The binder, a nanobody, covered a surface of the Planctomycetaceae divalent-cation tolerance protein CutA where the end of a helix and the loop following it lie beside strands bearing aromatic and acidic side chains.

Target sequence: MSNSPELVIAITTVDTAERAEELAAELIRRRLAACVQIDGPITSHYVWEGKAERSAEWRLSIKSTEARLEDLQRAAHDQHPYSLPQWIVIRPADASAAYAEWVEQAVRPDPGISP

Starting nanobody: QVQLVESGGGLVQAGDSLRLSCAASGRISSLYAIAWFRQAPGKEREFVAAIRLIGGGTYYADSVRGRFTISKDNAKNTVNLRMNSLKSEDTAIYYCAAQRLRPRKPLGEPGNYDYWGQGTQVTVSS

Here is the predicted structure of the unmutated complex.
């Protein structure tokens, strides 16, 4: 494969479907993500204060670009309900050229939008 | 053990600005977030704003977004709430609260906060 895609996938989770929808819609509105896929409910297992815990969460898979990643991460954290949000960035080894181009175009900053 | 002390409250006119400070002392290295809540007479305590102590990310209630700014001063171990464009509905006792690391726990829920200050009165007259 001759192209290294600029495409990134950011992963985070929230505690309700409603908050997942709100975060996804905001990232799309601000052109920080081309697509946000929401899975849920999922079960998270972890240890807290020495006790095994299990909770329902909703996972967001956020398709964006390396160029937008810093702004994306800042926006997602500013709207995230958790004190310590999950934030993991996956850089795919490959993506189809047409899809990668669509993502890049979808997240280009709109010159008419103010912060 | 952590102690939180609020300051900066007072009586102001609608449209004015005010800055609240929350001074944290004690075992503060265990804290992960500090927040402001407020309670008006006859109402439930409501979330205002929070700041994550690692990374500095902020989170605001919709009613104050764009008007209030939460920030931290690491040198003084304080968290400040700058309140601009104050309205009569902002009148309340403002409480500083602190939370230990709690994965997956919402910043806006008062039950997720381990330490609380005594509160400072903000009164906005029209």
């Amino acid at each position: 494969m001759s192209n290294s895609p600029e495409l990134v996938i950011a992963i985070t989770t929230v505690d309700t479907a409603e908050r997942a929808e709100e975060l996804a819609a905001e990232l799309i509105r601000r052109r920080l993500a081309a697509c946000v896929q929401i899975d849920g409910p999922i079960t998270s297992h972890y240890v807290w204060e020495g006790k095994a815990e299990r909770s329902a969460e909703w996972r967001l898979s956020i398709k964006s670009t390396e160029a937008r990643l810093e702004d994306l991460q800042r926006a997602a954290h500013d709207q995230h309900p958790y004190s310590l949000p999950q934030w993991i960035v996956i850089r795919p080894a490959d993506a189809s050229a047409a899809y990668a181009e669509w993502v890049e175009q979808a997240v280009r900053p709109d010159p008419g939008i103010s912060p | 053990q952590v102690q939180l002390v609020e300051s900066g409250g007072g009586l102001v006119q609608a449209g004015d600005s005010l800055r609240l400070s929350c001074a944290a002392s004690g075992r503060i290295s265990s804290l992960y977030a500090i927040a402001w809540f407020r309670q008006a007479p006859g109402k439930e305590r409501e979330f205002v704003a929070a700041i994550r102590l690692i990374g500095g990310g902020t989170y605001y209630a919709d009613s104050v977004r764009g008007r209030f700014t939460i920030s931290k001063d690491n040198a003084k171990n304080t968290v400040n709430l700058r309140m601009n464009s104050l309205k009569s509905e902002d009148t309340a006792i403002y409480y500083c609260a602190a939370q230990r690391l709690r994965p997956r726990k919402p910043l806006g829920e008062p039950g997720n906060y381990d330490y609380w200050g005594q509160g400072t009165q903000v009164t906005v007259s029209s």

Residues are numbered sequentially along each chain, without an antibody numbering scheme. All structures and binding effects came from computational models, and none was measured.

At the outset, the binder's CDR2 met the target's H77 to P85 stretch, while CDR3 reached across that loop to W48 and E57. Each mutant was built on, and compared with, the best design so far, called the parent sequence.

With I54L and R100L, the modelled complex seemed about as tightly bound as before, and the parent sequence was kept. Binder position 54 made no lasting contact as either residue. Leucine at 100 gave up arginine's salt bridge to target E49, suggesting that this charge pair contributed little.

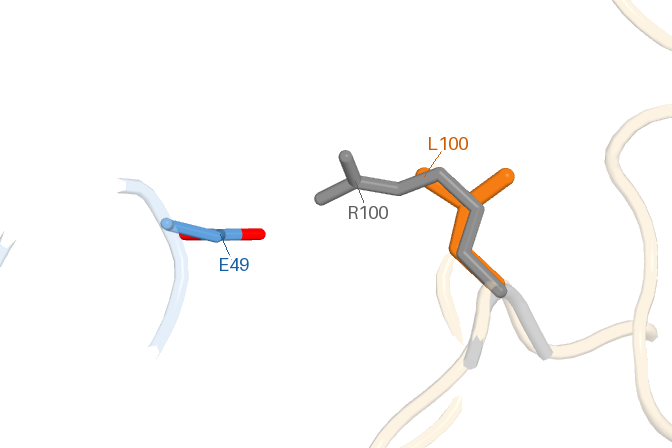
R100L is shown near target E49, with the old side chain gray, the new one orange and target residues blue. These views use one predicted model apiece and draw its polar contacts as dashes; the discussion ignores those that don't recur across predictions.

The sequence containing L101M and R102T was predicted to bind more loosely and was discarded. Binder L101 had rested against target W48 and L84, while R102 lay on W48 and hydrogen-bonded through its backbone to S83. The mutant could not be placed reliably, so its own contacts were unknown.

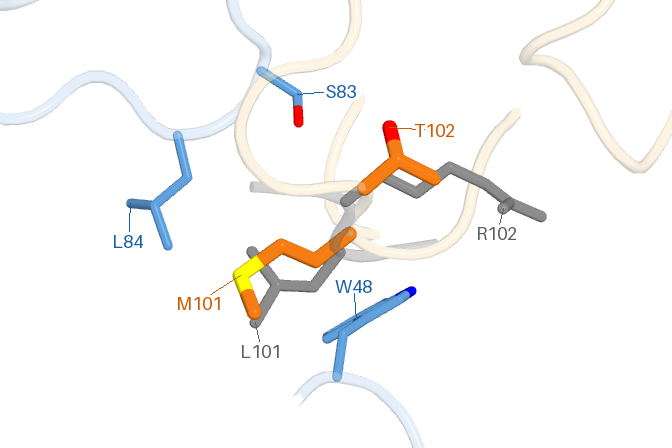
L101M and R102T are shown with target W48, S83 and L84.

Our calculations indicated that L101F with P103I disfavored complex formation, and neither was retained. Both original residues had touched target W48. A bulkier ring at 101 or the loss of proline's backbone constraint might have reshaped CDR3, although no dependable model emerged to distinguish these possibilities.

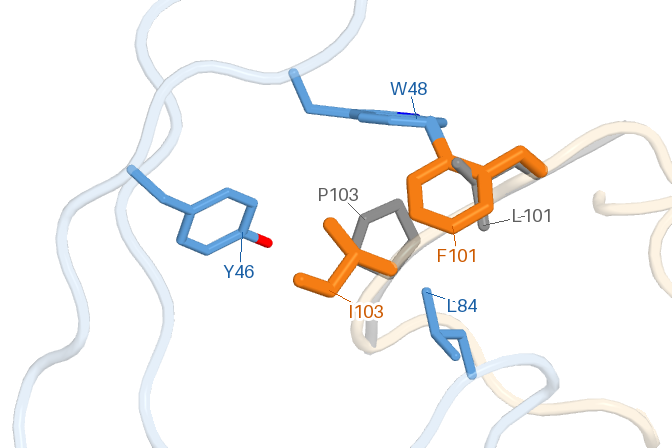
L101F and P103I are shown with target Y46, W48 and L84.

Y59V and R104G made a binder predicted to be inferior to the parent sequence, which stood. Binder Y59 had covered target Q79, H80 and P81. R104 had lain against S44, Y46 and Y82 and formed a salt bridge with E57. The mutant's position was uncertain, but valine and glycine would offer much less surface and no charge.

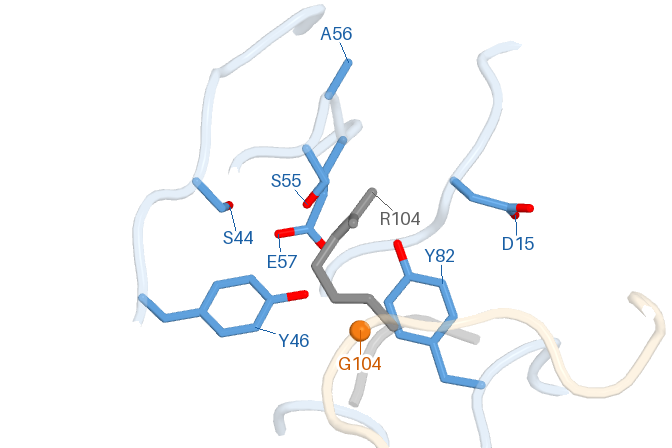
R104G is shown with target residues including Y46, E57 and Y82.

The computed effect of R52F with R104H was unfavorable, and the pair was dropped. Binder R52 had hydrogen-bonded to the target backbone at H77, H80, Y82 and S83, which a phenylalanine side chain cannot do. Histidine, short and mostly uncharged, was also an unlikely substitute for R104 beside target E57. No trustworthy arrangement was found, and either loss could have been responsible.

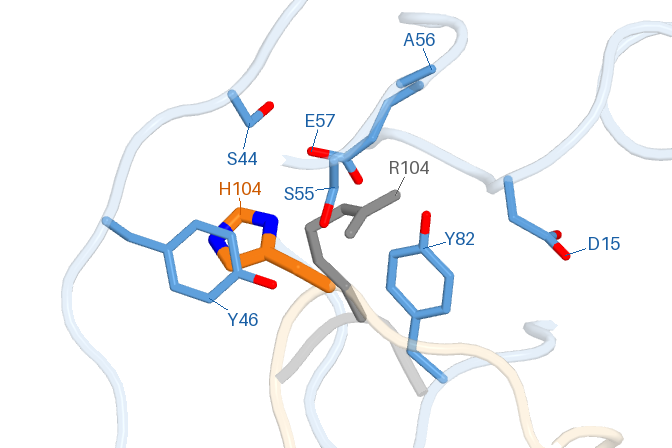
R104H is shown with target residues including Y46, E57 and Y82.

With R102E and P106L in place, the binder was predicted to outperform the parent sequence, and it became the new parent. Proline had touched target D15, whereas leucine settled on P81 and Y82, more natural partners for a hydrocarbon side chain. E102 preserved the contacts with target W48 and S83 despite approaching the like charge of E49. Elsewhere, binder Y32 gained a hydrogen bond to the S83 backbone, and R52 stopped packing against that residue. The leucine offered a plausible explanation, but it was not tested alone.

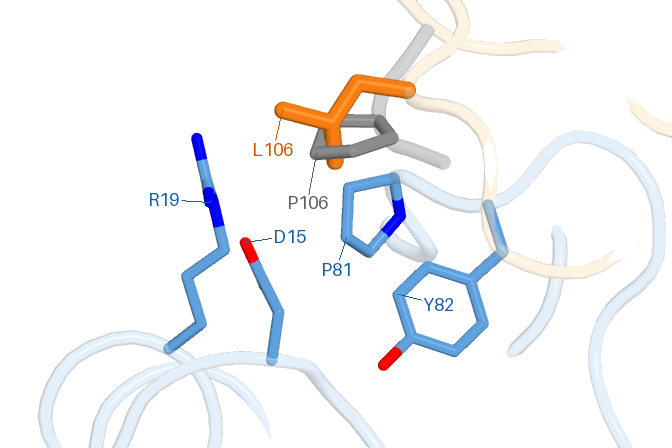
P106L is shown with target D15, R19, P81 and Y82.

With R52H and L107M, the complex seemed far more loosely bound in the calculations, and both were rejected. Histidine probably lacked the reach for arginine's hydrogen bonds to the target backbone. Binder L107 had fitted against target P81, Y82 and S83, with a main-chain hydrogen bond to P81. The mutant had no well-defined placement, and the two effects could not be separated.

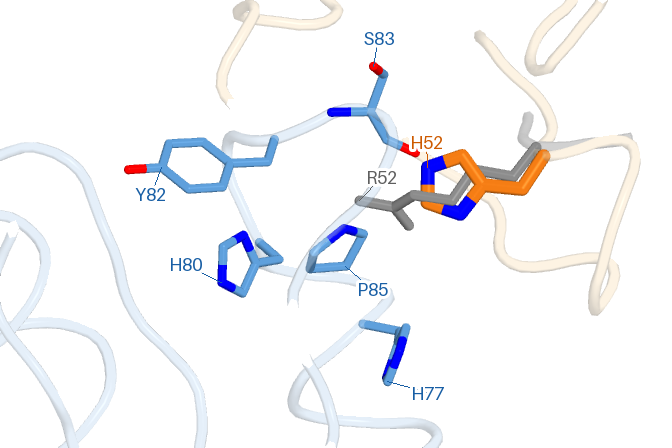
R52H is shown with target H77, H80, Y82, S83 and P85.

The sequence containing K105R bound with essentially unchanged predicted tightness and was not adopted. Both residues hydrogen-bonded to target S83 from backbone to backbone, an interaction that needs no particular side chain. Meanwhile, binder E102 exchanged its backbone bond to S83 for a hydrogen bond to W48.

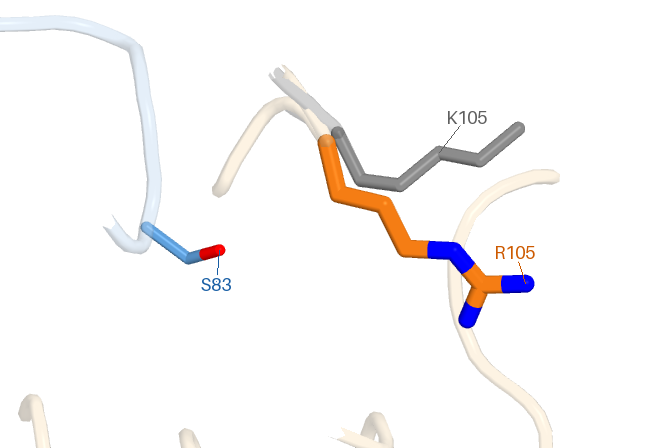
K105R is shown with target S83.

Calculations indicated that L101M alone was neutral toward complex formation, so the parent sequence remained. Methionine, similarly nonpolar, touched target L84 as leucine had, and binder E102 again gained a bond to W48. This tolerance cast suspicion on R102T in the earlier pairing, although the background had since changed.

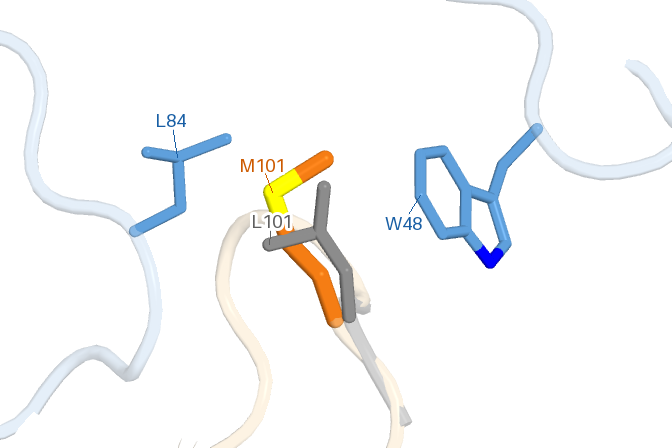
L101M is shown with target W48 and L84.

T58N left the binder on par with the parent sequence in predicted binding and was set aside. Threonine had only grazed target H77 and D78. The asparagine mutant formed a backbone hydrogen bond to D78, but the added contact brought no evident benefit.

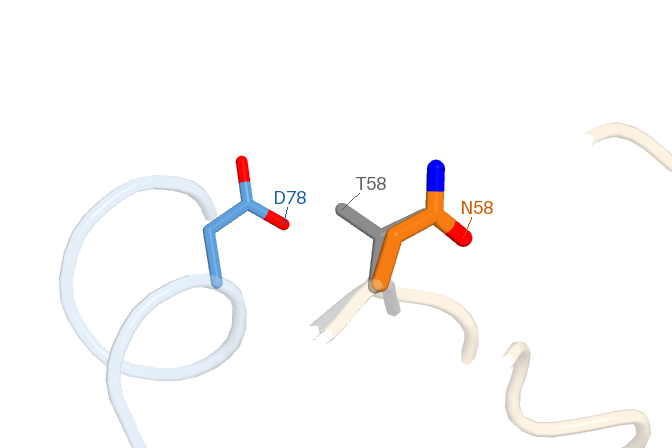
T58N is shown with target D78.

The predicted effect of Y59H with L106A was strongly unfavorable, and neither was kept. Both shrank binder side chains that had rested on target P81, with Y59 also covering Q79 and H80, and L106 covering Y82. Lost packing around the proline was a reasonable inference, though the mutant yielded no reliable structure.

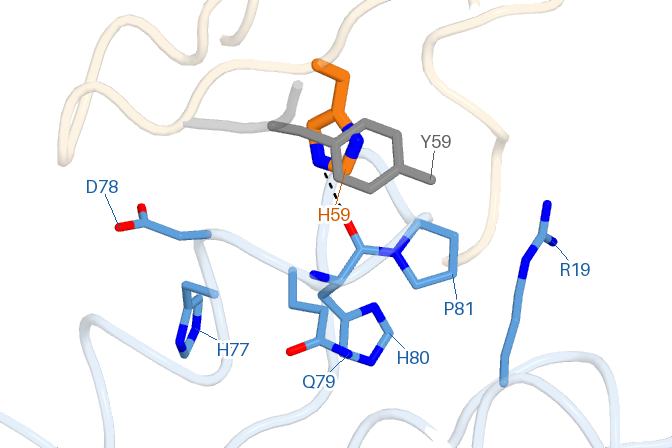
Y59H is shown with target R19 and H77 through P81.

Once Y32A was introduced, the parent sequence was outperformed in predicted binding and was replaced. This CDR1 tyrosine had touched target S83 and L84 and hydrogen-bonded to the S83 backbone, while alanine merely brushed S83. Binder E102 again switched its hydrogen bond from S83 to W48, as it had with the neutral K105R mutation. The contacts did not explain the gain, although removing the ring may have relieved crowding.

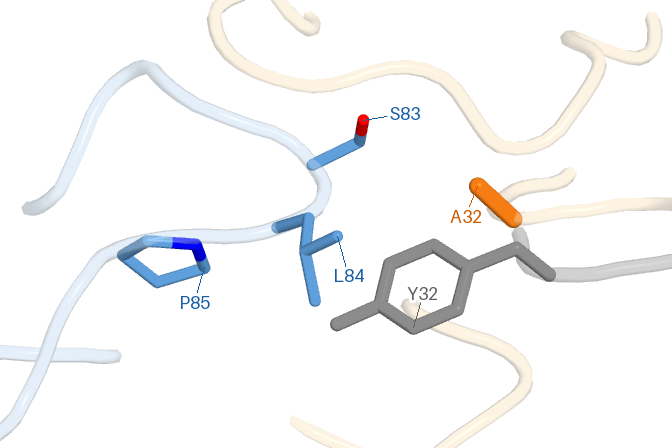
Y32A is shown with target S83, L84 and P85.

With E102H and L106K, the modelled complex seemed more loosely bound, and the mutant was discarded. Histidine touched target Y46 and W48 and bonded to E53 and S83, but lost glutamate's hydrogen bond to W48. Lysine stayed on target Y82 while leaving P81 for a salt bridge with D15. Binder Y59 also gained a bond to target R19, and R104 lost one to S55. The new polar contacts, which carry a cost in displaced water, apparently did not repay the losses.

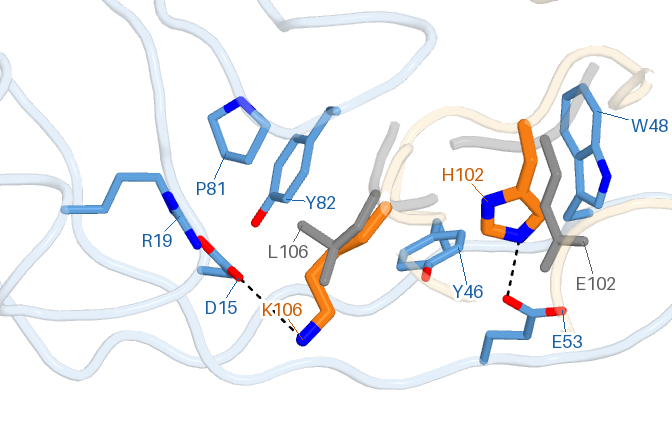
E102H and L106K are shown with target residues including D15, W48, E53, P81 and Y82.

The sequence containing both L101M and K105R was predicted to bind more tightly and became the parent. Binder M101 only skimmed target W48, where leucine had skimmed W48 and L84, and R105 kept the backbone bond to S83. Each mutation had been neutral alone before Y32A was present, and the contacts gave no clear reason for their joint advantage.

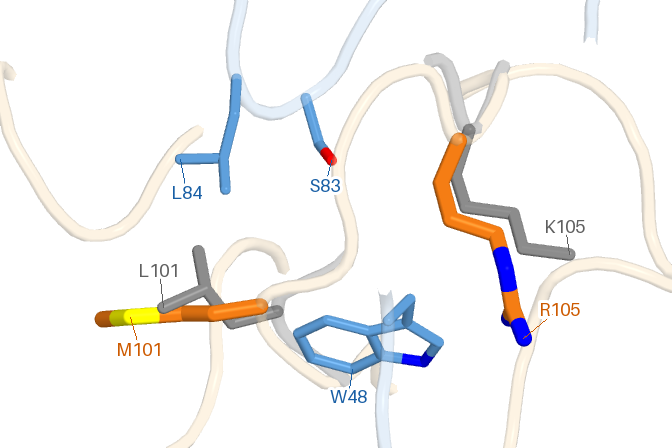
L101M and K105R are shown with target W48, S83 and L84.

Our calculations indicated that G57S favored complex formation, and it was carried forward. Glycine had made no persistent contact, and serine came only lightly against target H77. So small a contact explained little, but replacing a flexible glycine may have steadied CDR2.

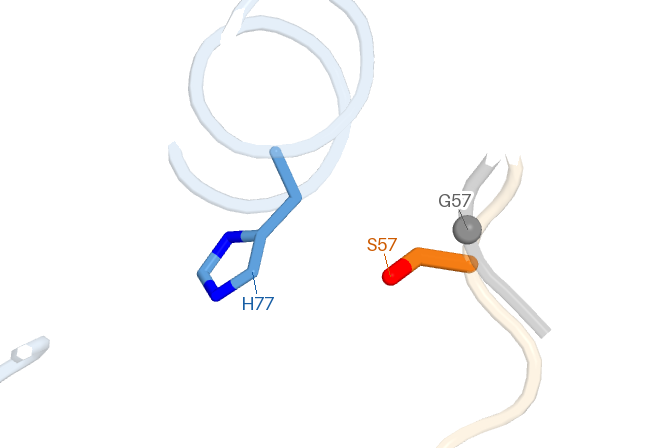
G57S is shown with target H77.

T58V with E102T gave a predicted binder inferior to the parent sequence, which was retained. Valine, like threonine, hardly met target H77 and D78. T102 still lay against target W48 but no longer hydrogen-bonded to it. That loss was the likelier cause, even though the mutation also removed a like-charge approach to target E53.

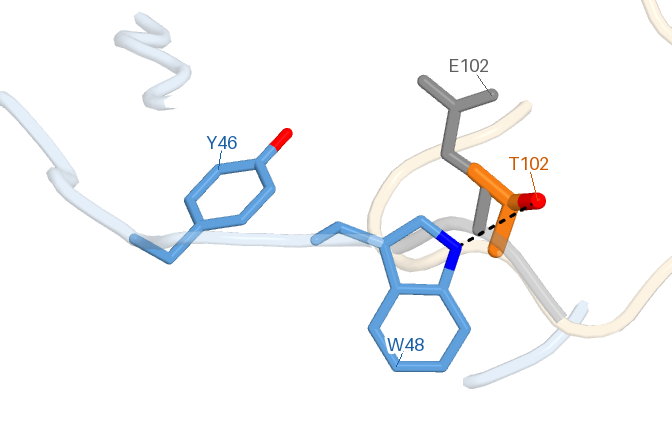
E102T is shown with target Y46 and W48.

The computed effect of S57Y with G108A was favorable, and both were accepted. Where serine had just reached target H77, tyrosine lay along the helix against Q73, R74 and H77 and hydrogen-bonded to Q73. Binder position 108 remained without a stable contact. The broader helix coverage probably helped, although alanine could have contributed by stiffening CDR3.

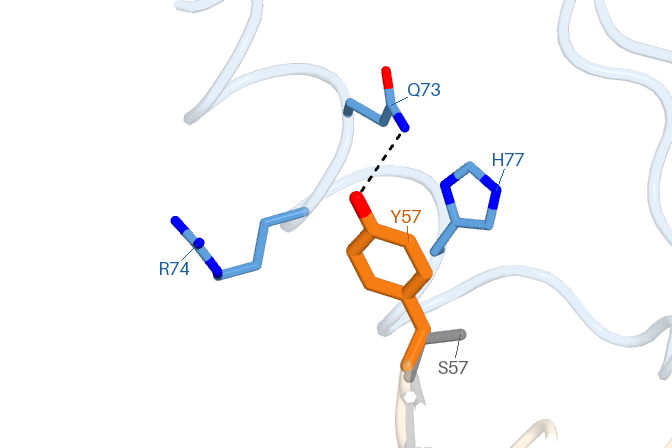
S57Y is shown with target Q73, R74 and H77.

This mutant was the best design overall, with a confidently modelled interface and far better predicted binding than the start. It carried Y32A, G57Y, L101M, R102E, K105R, P106L and G108A.

Final nanobody: QVQLVESGGGLVQAGDSLRLSCAASGRISSLAAIAWFRQAPGKEREFVAAIRLIGGYTYYADSVRGRFTISKDNAKNTVNLRMNSLKSEDTAIYYCAAQRMEPRRLLAEPGNYDYWGQGTQVTVSS

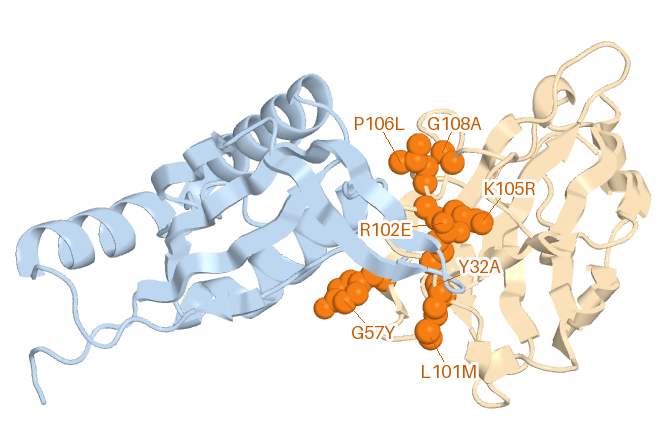
The final complex is shown with the target pale blue, the binder pale orange and the mutated side chains as orange spheres.

For this target, the predictions favored a binder that gripped the H77 to P85 stretch. Arginine at binder position 52 supplied hydrogen bonds to its backbone, Q99 and the main chain at 105 held S83, and Y59, L106 and L107 provided substantial nonpolar surfaces around P81. On one flank, binder E102 and P103 engaged target W48, while the long, positive R104 paired with E57. On the other, tyrosine at binder position 57 covered the helix. A small side chain was preferred at 32, whereas 54, 58 and 100 appeared more tolerant.

The predictions argued against replacing R52 or R104, shrinking Y59 or L106, putting threonine at 102, or trading packing on target P81 for a salt bridge. These cautions came from paired mutations, so they applied less certainly to any single position.